The target here is an immunoglobulin-like domain-containing protein from Lachnospiraceae, a family of bacteria common in the gut, and the sequence below may be one domain of it.

Target: MKHLSFLIENTSDKEYRYSPNYFEIEAEQSGTWYQLKQLDDPSKSNEKDCFINPNERLTLEIDVKSFYGELPAGHYRLIKQFAFFESERDWDYDTYNLSCEFTIR

The site is a face of strands with loops along its edge. The strands carry a greasy, aromatic patch (A83, F85, Y93, with W91 in a loop nearby), charged residues of both signs (R17, R77, E24, E26) and polar ones such as Q35, Q81 and N97. The loop from S43 to E47 is mostly polar, with D41 just before it.

The binder is an antibody Fv, made of a VH and a VL domain. Residues are numbered straight along each chain, not by an antibody scheme.

Starting design: VH: EVQLLESGGRLVQPGGSLTLSCAASGFTFSSYNMSWLRQAPGKGLEWVSGISDDGSRKYYAASVKGRFTISRDNSKNTLYLQMNSLTADDTAVYYCAKNYYLGPFIWLFDYWGQGTLVTVSS VL: DIQMTQSPSTLSASVGDRVNITCRASQSIFSFLAWYQQKPGKAPKFLMYKASTLYTGVPSRFSGSGSGTEFTLTISSLQPDDFATYYCQHYVNIPVTFGQGTKVEIK

Co-folded model of the target and the binder:
């Protein structure tokens, strides 16, 4: 079983939100990234948003095996989406995606 | 069978107001984000506004922000779009669309209504 | 906002032809790309998401490829039902935006 852990640090004065089970993994081959298919559609689960408060650090654990099975040796990246909300505008937020590369031997 | 039926499109003058409605059936309306999209005659598709499943979050394209208000009534399975300060650039067929759920911030549209035409002209 | 640019704008083809439609994003959208089909006077139909995953009920002659900024929709053997306008859409963030469309016409 493979778990990925990565550290998230919020150095801003804003609250960030994310869904624990929403992410994508891509594999690199010859300088090009290719999407991997997830085994099931776990995004249909009814999960509550999680939060990273201003100046907070936390470690996210990603259960790669549950979503992709055993990944072969190779070079990969995880893509995870985060959102922050402007508290004065209940109907606006911005999103961004962070990626983190990793290698499986 | 998922069904979405828009209504309320008509001819209005510049500066006017209009409310569009979308009646939904064939799915659990309160479990899905919803959107309004539009298509000007002979033109491509434009996302206009989105609303979360519980109505707590609302989203707008820059071209309509401040003028349009999206809302929903989950007890009536109905989506609404209040359109104010209309201009000729708002002339389009307006579509109600059901979100295809892949995640909390994902906007994809697996079912669309037939559309309702809004014409803004003097 | 992310700009999506499709090419060609119009494509003439015959039944049985292999058709390729290109979609380019103004910045990386990873694989967060969908395709829609629209016939005149009708609402769009959802074809494909995650750049290459077919929506349920979509015929296997449709396929997709690409990641980052360049994507392709392919119809391996064009059928009469496939004459339509095709739109790509990114969904990496909001606002989601569409390409301007590619019309596939009978030759």
């Amino acid at each position: 079983m493979k778990h990925l852990s990565f550290l998230i640090e919020n150095t801003s004065d804003k609250e960030y939100r994310y869904s624990p089970n929403y992410f994508e993994i891509e594999a690199e081959q010859s300088g090009t990234w290719y999407q991997l298919k997830q085994l099931d559609d776990p995004s249909k689960s009814n999960e509550k948003d999680c939060f990273i408060n201003p100046n907070e650090r936390l470690t996210l654990e990603i259960d790669v095996k549950s979503f992709y099975g055993e990944l072969p040796a190779g070079h990969y990246r995880l893509i995870k989406q985060f959102a922050f909300f402007e508290s004065e505008r209940d109907w606006d937020y911005d999103t961004y995606n962070l990626s983190c590369e990793f290698t499986i031997r | 069978e998922v069904q979405l039926l828009e209504s309320g499109g008509r001819l209005v003058q510049p500066g006017g107001s209009l409310t569009l409605s979308c009646a939904a059936s064939g799915f659990t309306f309160s479990s899905y984000n919803m959107s309004w999209l539009r298509q000007a005659p002979g033109k491509g598709l434009e996302w206009v506004s989105g609303i979360s499943d519980d109505g707590s979050r609302k989203y707008y394209a820059a071209s309509v922000k401040g003028r349009f208000t999206i809302s929903r009534d989950n007890s009536k399975n109905t989506l609404y779009l209040q359109m104010n300060s209309l201009t000729a650039d708002d002339t389009a067929v307006y579509y109600c669309a059901k979100n295809y759920y892949l995640g909390p911030f994902i906007w994809l549209f697996d079912y669309w209504g037939q559309g309702t035409l809004v014409t803004v002209s003097s | 906002d992310i700009q999506m640019t499709q090419s060609p704008s119009t494509l003439s083809a015959s039944v049985g032809d292999r058709v390729n439609i290109t979609c380019r994003a103004s910045q990386s959208i990873f694989s967060f790309l969908a395709w829609y089909q629209q016939k005149p006077g009708k609402a769009p139909k959802f074809l494909m998401y995650k750049a290459s995953t077919l929506y349920t009920g979509v015929p296997s002659r449709f396929s997709g490829s690409g990641s980052g900024t360049e994507f392709t929709l392919t119809i391996s053997s064009l059928q009469p039902d496939d004459f339509a306008t095709y739109y790509c859409q990114h969904y990496v963030n909001i606002p989601v935006t569409f390409g301007q469309g590619t019309k596939v016409e009978i030759k």

Every structure and every verdict below is computed; nobody has measured binding, so whether any of these designs really binds is unknown.

The first mutant is VH F105I. F105 sits in the third VH loop, and its ring lies against A83, F85 and Y93 of the target. Binding to the target is predicted to be diminished by the replacement, so F105 stays. The model finds no settled placement for I105, so there are no new contacts to read. A likely reason is that isoleucine, though greasy, lacks the flat aromatic ring that F105 offers to F85 and Y93.

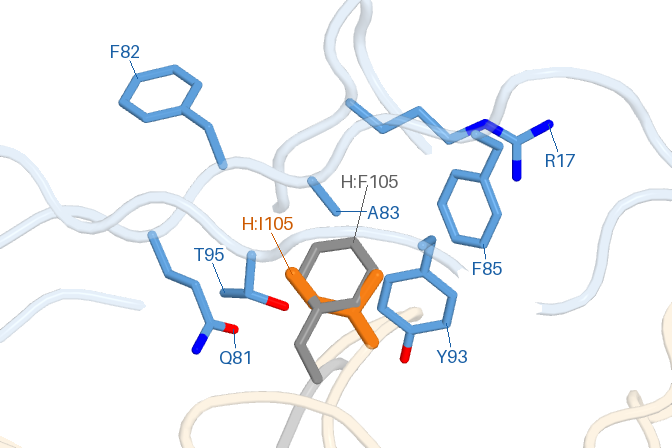
VH F105I beside target residues A83, F85 and Y93, with the old side chain in gray, the new one in orange and the target in blue. In every panel, a dashed line is a polar contact in that particular model; the text goes by what most predictions agree on, which may be fewer bonds.

Next comes a double mutant, VH F105R + VL F30L. F105 has the contacts just described. F30, in the first VL loop, rests on R77, I79 and N97. The pair is predicted to leave the binder's hold on the target looser than in the best design so far, which is still the starting one. Neither new side chain gets a reliable position in the model. Arginine would bring a positive charge to a greasy patch, which may well hurt, but the two replacements come together and their effects can't be separated.

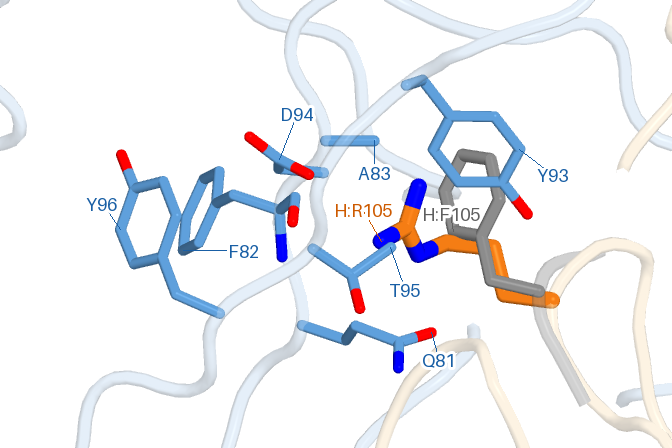
VH F105R, laid onto the earlier design's pose, near target residues A83, Y93 and T95.

VH Y101N + VL F32T changes two aromatic residues at once. Y101, in the third VH loop, packs against S43 of the target, while F32, in the first VL loop, packs against E24. Computed against the best design so far, the outcome is negative for binding, and neither replacement is kept. The model can't place N101 or T32 with any assurance. Both are smaller and more polar than what they replace, so lost packing surface is a fair guess, with the blame unassigned.

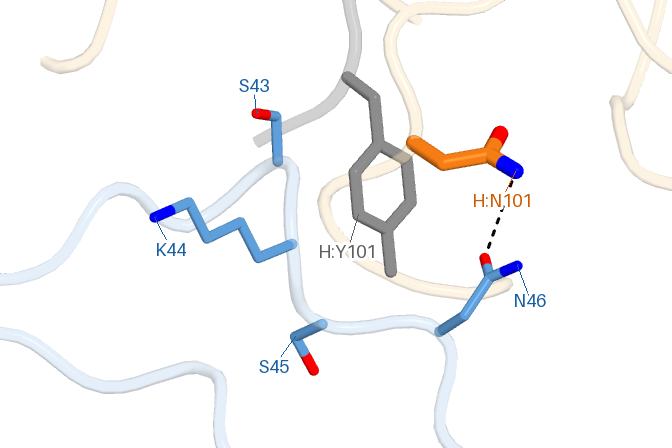
VH Y101N near target residues S43, K44, S45 and N46.

VH G103K + VL F32L returns to VL position 32 with a new partner. G103, in the third VH loop, only grazes Y22, and F32 still packs against E24. Binding under this pair is predicted to be impaired, so the starting design remains the reference. Again the new side chains have no dependable pose. Lysine puts a long, charged chain where there was none, and leucine gives up a ring. Either could matter, and this mutant doesn't say which.

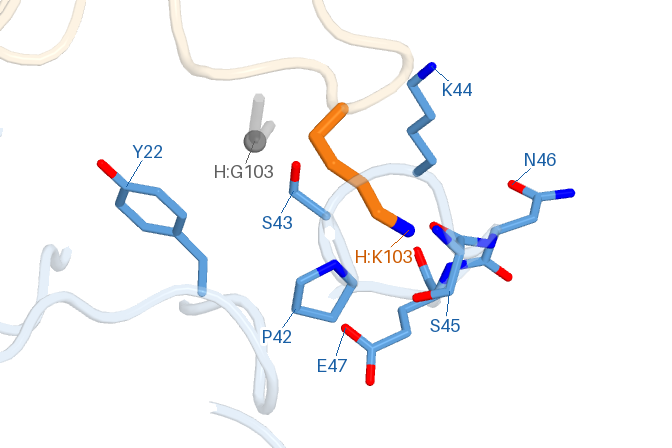
VH G103K, laid onto the earlier design's pose, near target residues Y22, S43, K44 and N46.

VH I106V + VL F32I makes two greasy side chains smaller. I106, in the third VH loop, packs against Y22 of the target, and F32 against E24. In the model, the pair appears to improve binding to the target, and both replacements are carried forward. V106 keeps its contact with Y22, while I32 now packs against N97 instead of E24. Elsewhere, VH R57 reaches W91, and the backbone of VL V92 picks up a hydrogen bond to T95. The slimmer side chains may let the two surfaces settle together better, though the pair can't be split.

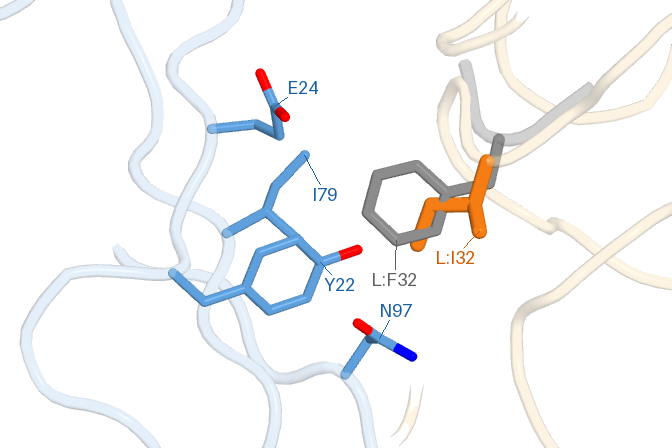
VL F32I near target residues Y22, E24, I79 and N97.

VL F30H now tests position 30 alone. In the new best design, F30 packs against R77, I79, N97 and S99. Here binding to the target is predicted to be strongly diminished, and F30 is kept. The model gives H30 no trustworthy position. Histidine is also a ring, but a smaller and more polar one, so it is probably a poorer match for a spot where phenylalanine covers so much of the strand surface.

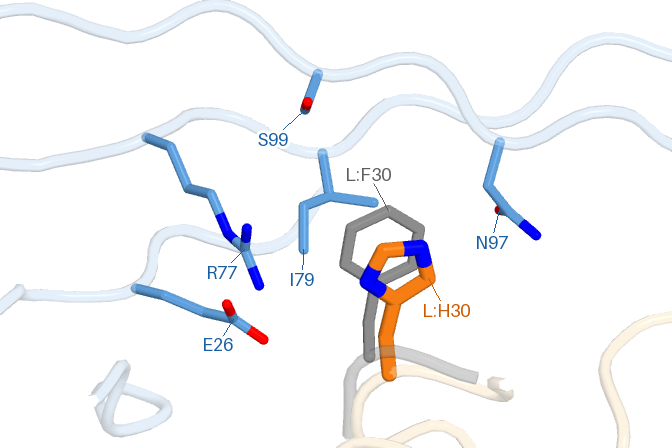
VL F30H near target residues R77, I79, N97 and S99.

VL V92N swaps a greasy side chain for a polar one in the third VL loop. V92 works through its backbone, which hydrogen-bonds to Q81 and T95 of the target. The replacement is predicted to leave the binder's hold on the target much tighter, and N92 joins the best design so far. Its backbone now bonds to T95 and N97, and its side chain adds a hydrogen bond to N97. VH L102 also comes to pack against Y22, while VH R57 lets go of W91. The likely reason is simple: asparagine can hydrogen-bond through its side chain, and valine can't.

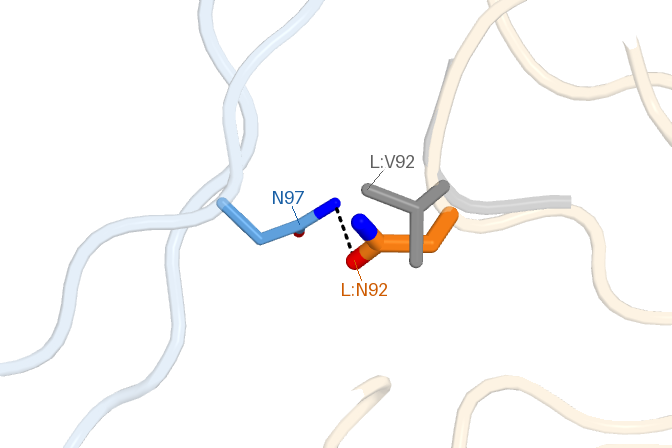
VL V92N beside target residue N97.

VH V106Y puts a large aromatic side chain where the small V106 packs against Y22. Computed against the best design so far, the outcome is strongly negative for binding, and V106 stays. There is no well-defined pose for Y106. Tyrosine is much bigger than valine or the original isoleucine, so a lack of room is the natural inference.

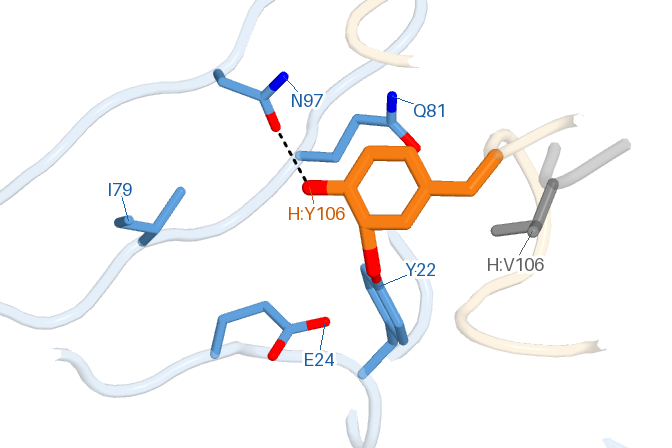
VH V106Y near target residues Y22, I79, Q81 and N97.

VH S31G + VL K50H pairs a change in the first VH loop with one in the second VL loop. VH S31 has only a marginal contact with K44. VL K50 packs against E24 and forms salt bridges with E24 and D41 of the target. Binding under this pair is predicted to be impaired, and both original residues are kept. G31 has no lasting contact with the target. H50 packs against E24 and Q35 and hydrogen-bonds to both, and VL S52 gains a hydrogen bond to Q35, but the salt bridges are gone. Lysine's full positive charge probably suits two acidic neighbors better than histidine, which is mostly neutral, though the glycine may contribute too.

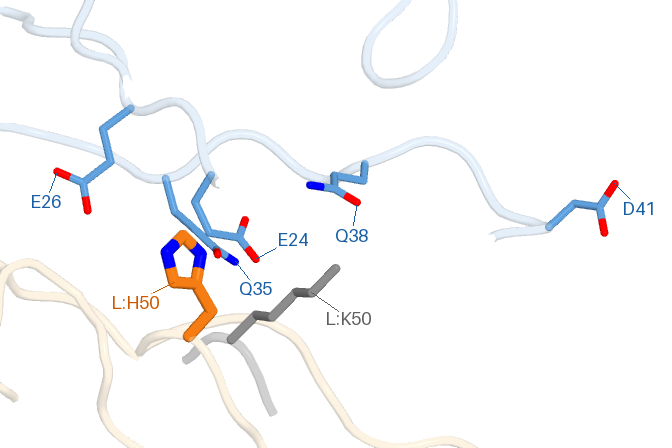
VL K50H near target residues E24, Q35 and D41.

VH L102Y + VL I94T touches both third loops. L102 packs against Y22 and D41 of the target, and I94 against Y93. In the model, this pair appears to impair binding to the target severely, so it is dropped. Y102 has only slight contact with D41 and N46. T94 does well on paper: it still packs against Y93, its side chain hydrogen-bonds to the backbone of Y93, and its own backbone bonds to T95. Meanwhile VH F105 loses its packing on R17. The weakened contact at 102 is a plausible culprit, but this mutant alone can't prove it.

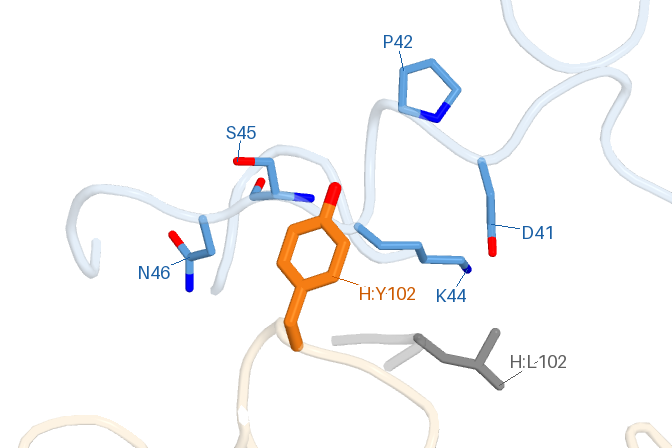
VH L102Y, with the old binder laid onto the new pose, near target residues D41, S45 and N46.

VH L102F takes up position 102 on its own, starting from the same contacts with Y22 and D41. Here binding to the target is predicted to be greatly diminished, and L102 remains. F102 makes no steady contact with the target. Phenylalanine is every bit as greasy as leucine, so the difference probably lies in its size and shape.

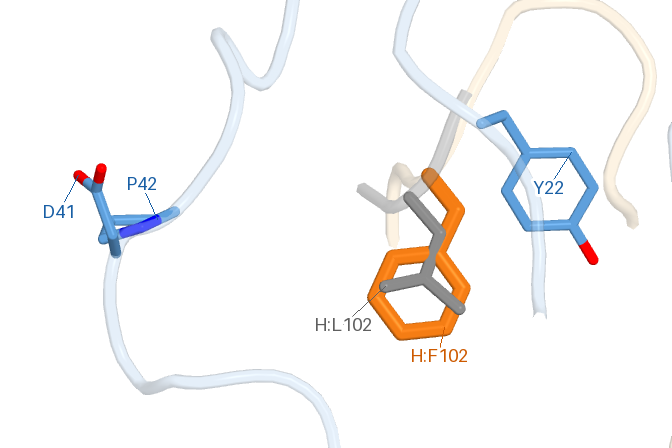
VH L102F near target residues Y22, D41 and P42.

VH R57I + VH P104Y changes the second and third VH loops. R57 packs against F85 but sits close to R17, another positive charge. P104 packs against S19 and E47. The pair is predicted to leave the binder's hold on the target tighter, and both replacements go into the best design so far. I57 packs against F85 and Y93. Y104 packs against N46 and D49, and its backbone hydrogen-bonds to S19. Nearby, VH N33 and D53 now contact N46, and K58 bonds to D90 backbone to backbone. There are losses as well: the salt bridge from VH K65 to D92, and hydrogen bonds from VL S31 and S67 to E26. Removing a like-charge clash and adding an aromatic side chain both make sense, but the credit is shared.

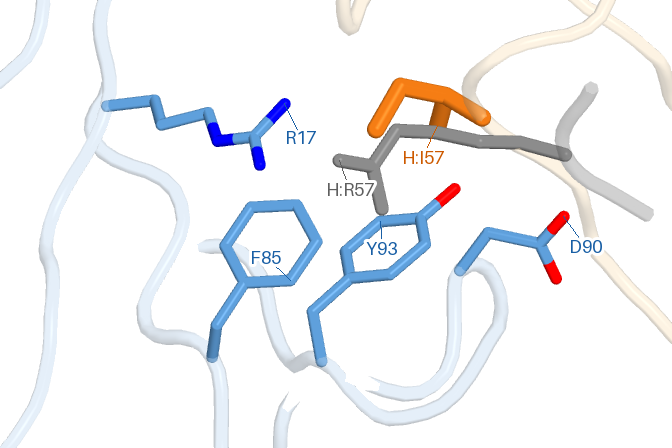
VH R57I near target residues R17, F85, D90 and Y93.

VH V106N tries a polar side chain of modest size against Y22. Computed against the best design so far, the outcome is negative for binding, and V106 holds its place. This happens even though N106 still packs against Y22 and hydrogen-bonds to both Y22 and Q81. VH Y100 and Y101 gain contacts with the loop around D41 to S43, while N33 and D53 lose theirs with N46. The contacts don't settle the matter, but the cost of placing a polar group in a greasy spot may outweigh the new bonds.

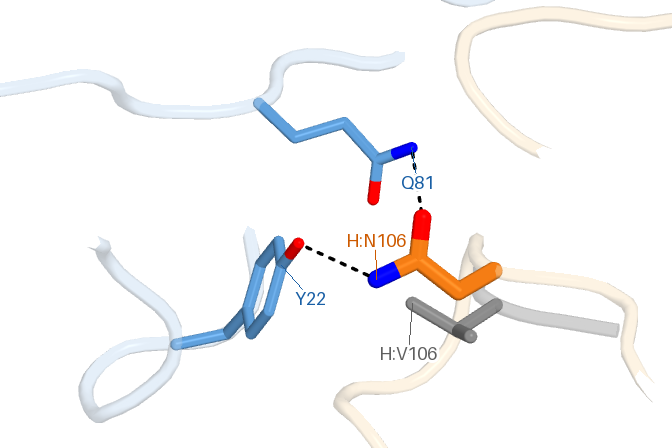
VH V106N beside target residues Y22 and Q81.

VH S31N returns to the first VH loop. In the current best design, S31 packs against S45 and shares a backbone-to-backbone hydrogen bond with N46. Binding to the target under this replacement is predicted to be preserved, about level with the best design so far, so S31 is kept for want of a gain. N31 just brushes K44. The lost contacts would suggest a penalty, and the model doesn't explain why none appears.

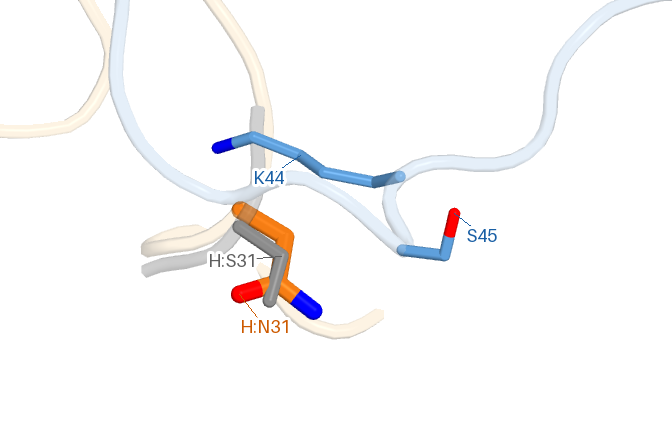
VH S31N near target residues K44 and S45.

VH Y104P + VL N92Y restores the original proline at 104 and puts a tyrosine at VL 92. Y104 packs against N46 and D49, with its backbone bonded to S19. N92 hydrogen-bonds to N97 through both backbone and side chain. In the model, the pair appears to impair binding to the target badly, and neither replacement is kept. P104 packs only against S19. Y92 packs against N97 and keeps the backbone bond, but loses the side-chain one. VH N33, D53 and K58 also give up contacts with N46 and D90, despite a salt bridge from K65 to D92 and a hydrogen bond from W107 to Y93. Lost contacts on both sides fit the result, without showing which replacement costs more.

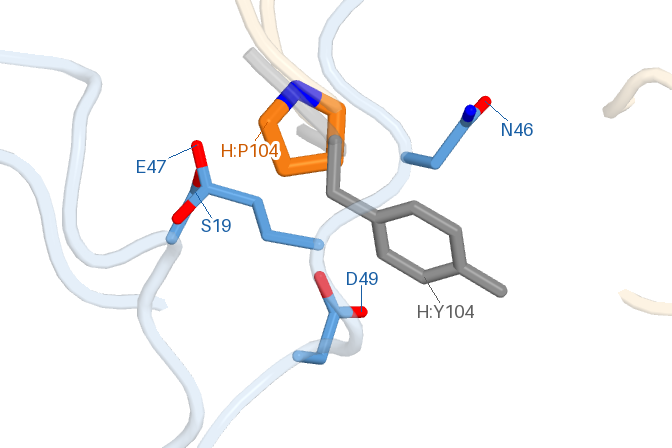
VH Y104P near target residues S19, N46, E47 and D49.

The overall best is therefore the design carrying VH R57I, P104Y and I106V with VL F32I and V92N, which is predicted to bind far better than the start.

Final design: VH: EVQLLESGGRLVQPGGSLTLSCAASGFTFSSYNMSWLRQAPGKGLEWVSGISDDGSIKYYAASVKGRFTISRDNSKNTLYLQMNSLTADDTAVYYCAKNYYLGYFVWLFDYWGQGTLVTVSS VL: DIQMTQSPSTLSASVGDRVNITCRASQSIFSILAWYQQKPGKAPKFLMYKASTLYTGVPSRFSGSGSGTEFTLTISSLQPDDFATYYCQHYNNIPVTFGQGTKVEIK

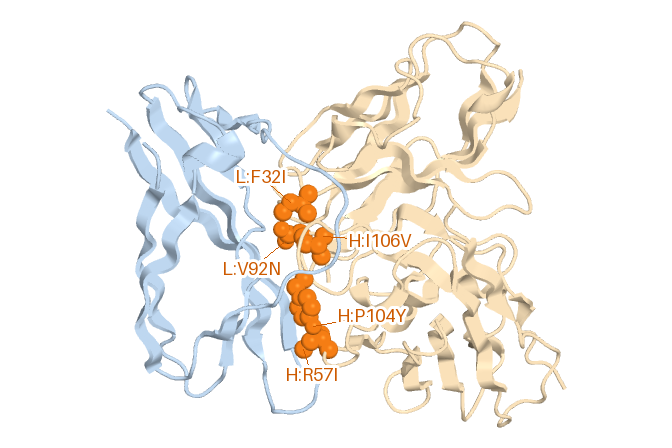
The whole final complex, with the target in pale blue, the binder in pale orange and the side chains that differ from the start as orange spheres.

What does this target want from a binder? At its greasy patch of A83, F85 and Y93, the predictions favor phenylalanine at VH 105; isoleucine does worse alone, and arginine does worse in company. Phenylalanine is also favored at VL 30, over R77, I79 and N97, where histidine alone is costly.

Around Y22, they favor compact, greasy side chains: valine at VH 106, where tyrosine and asparagine both fail to match it, and leucine at VH 102, where even phenylalanine is too much of a change. Facing N97, they favor asparagine at VL 92, the clearest single gain. Beside E24 and D41, lysine at VL 50 looks well suited, though its one test came with a second change.

Other lessons are looser. Isoleucine at VH 57 and tyrosine at VH 104 are favored as a pair, as are valine at VH 106 and isoleucine at VL 32, so their separate shares are unknown. VH 31 seems tolerant of serine or asparagine. On this evidence, the things to avoid are extra bulk against Y22, polar replacements where greasy side chains pack, and, more tentatively, positive charge near R17 and the greasy patch.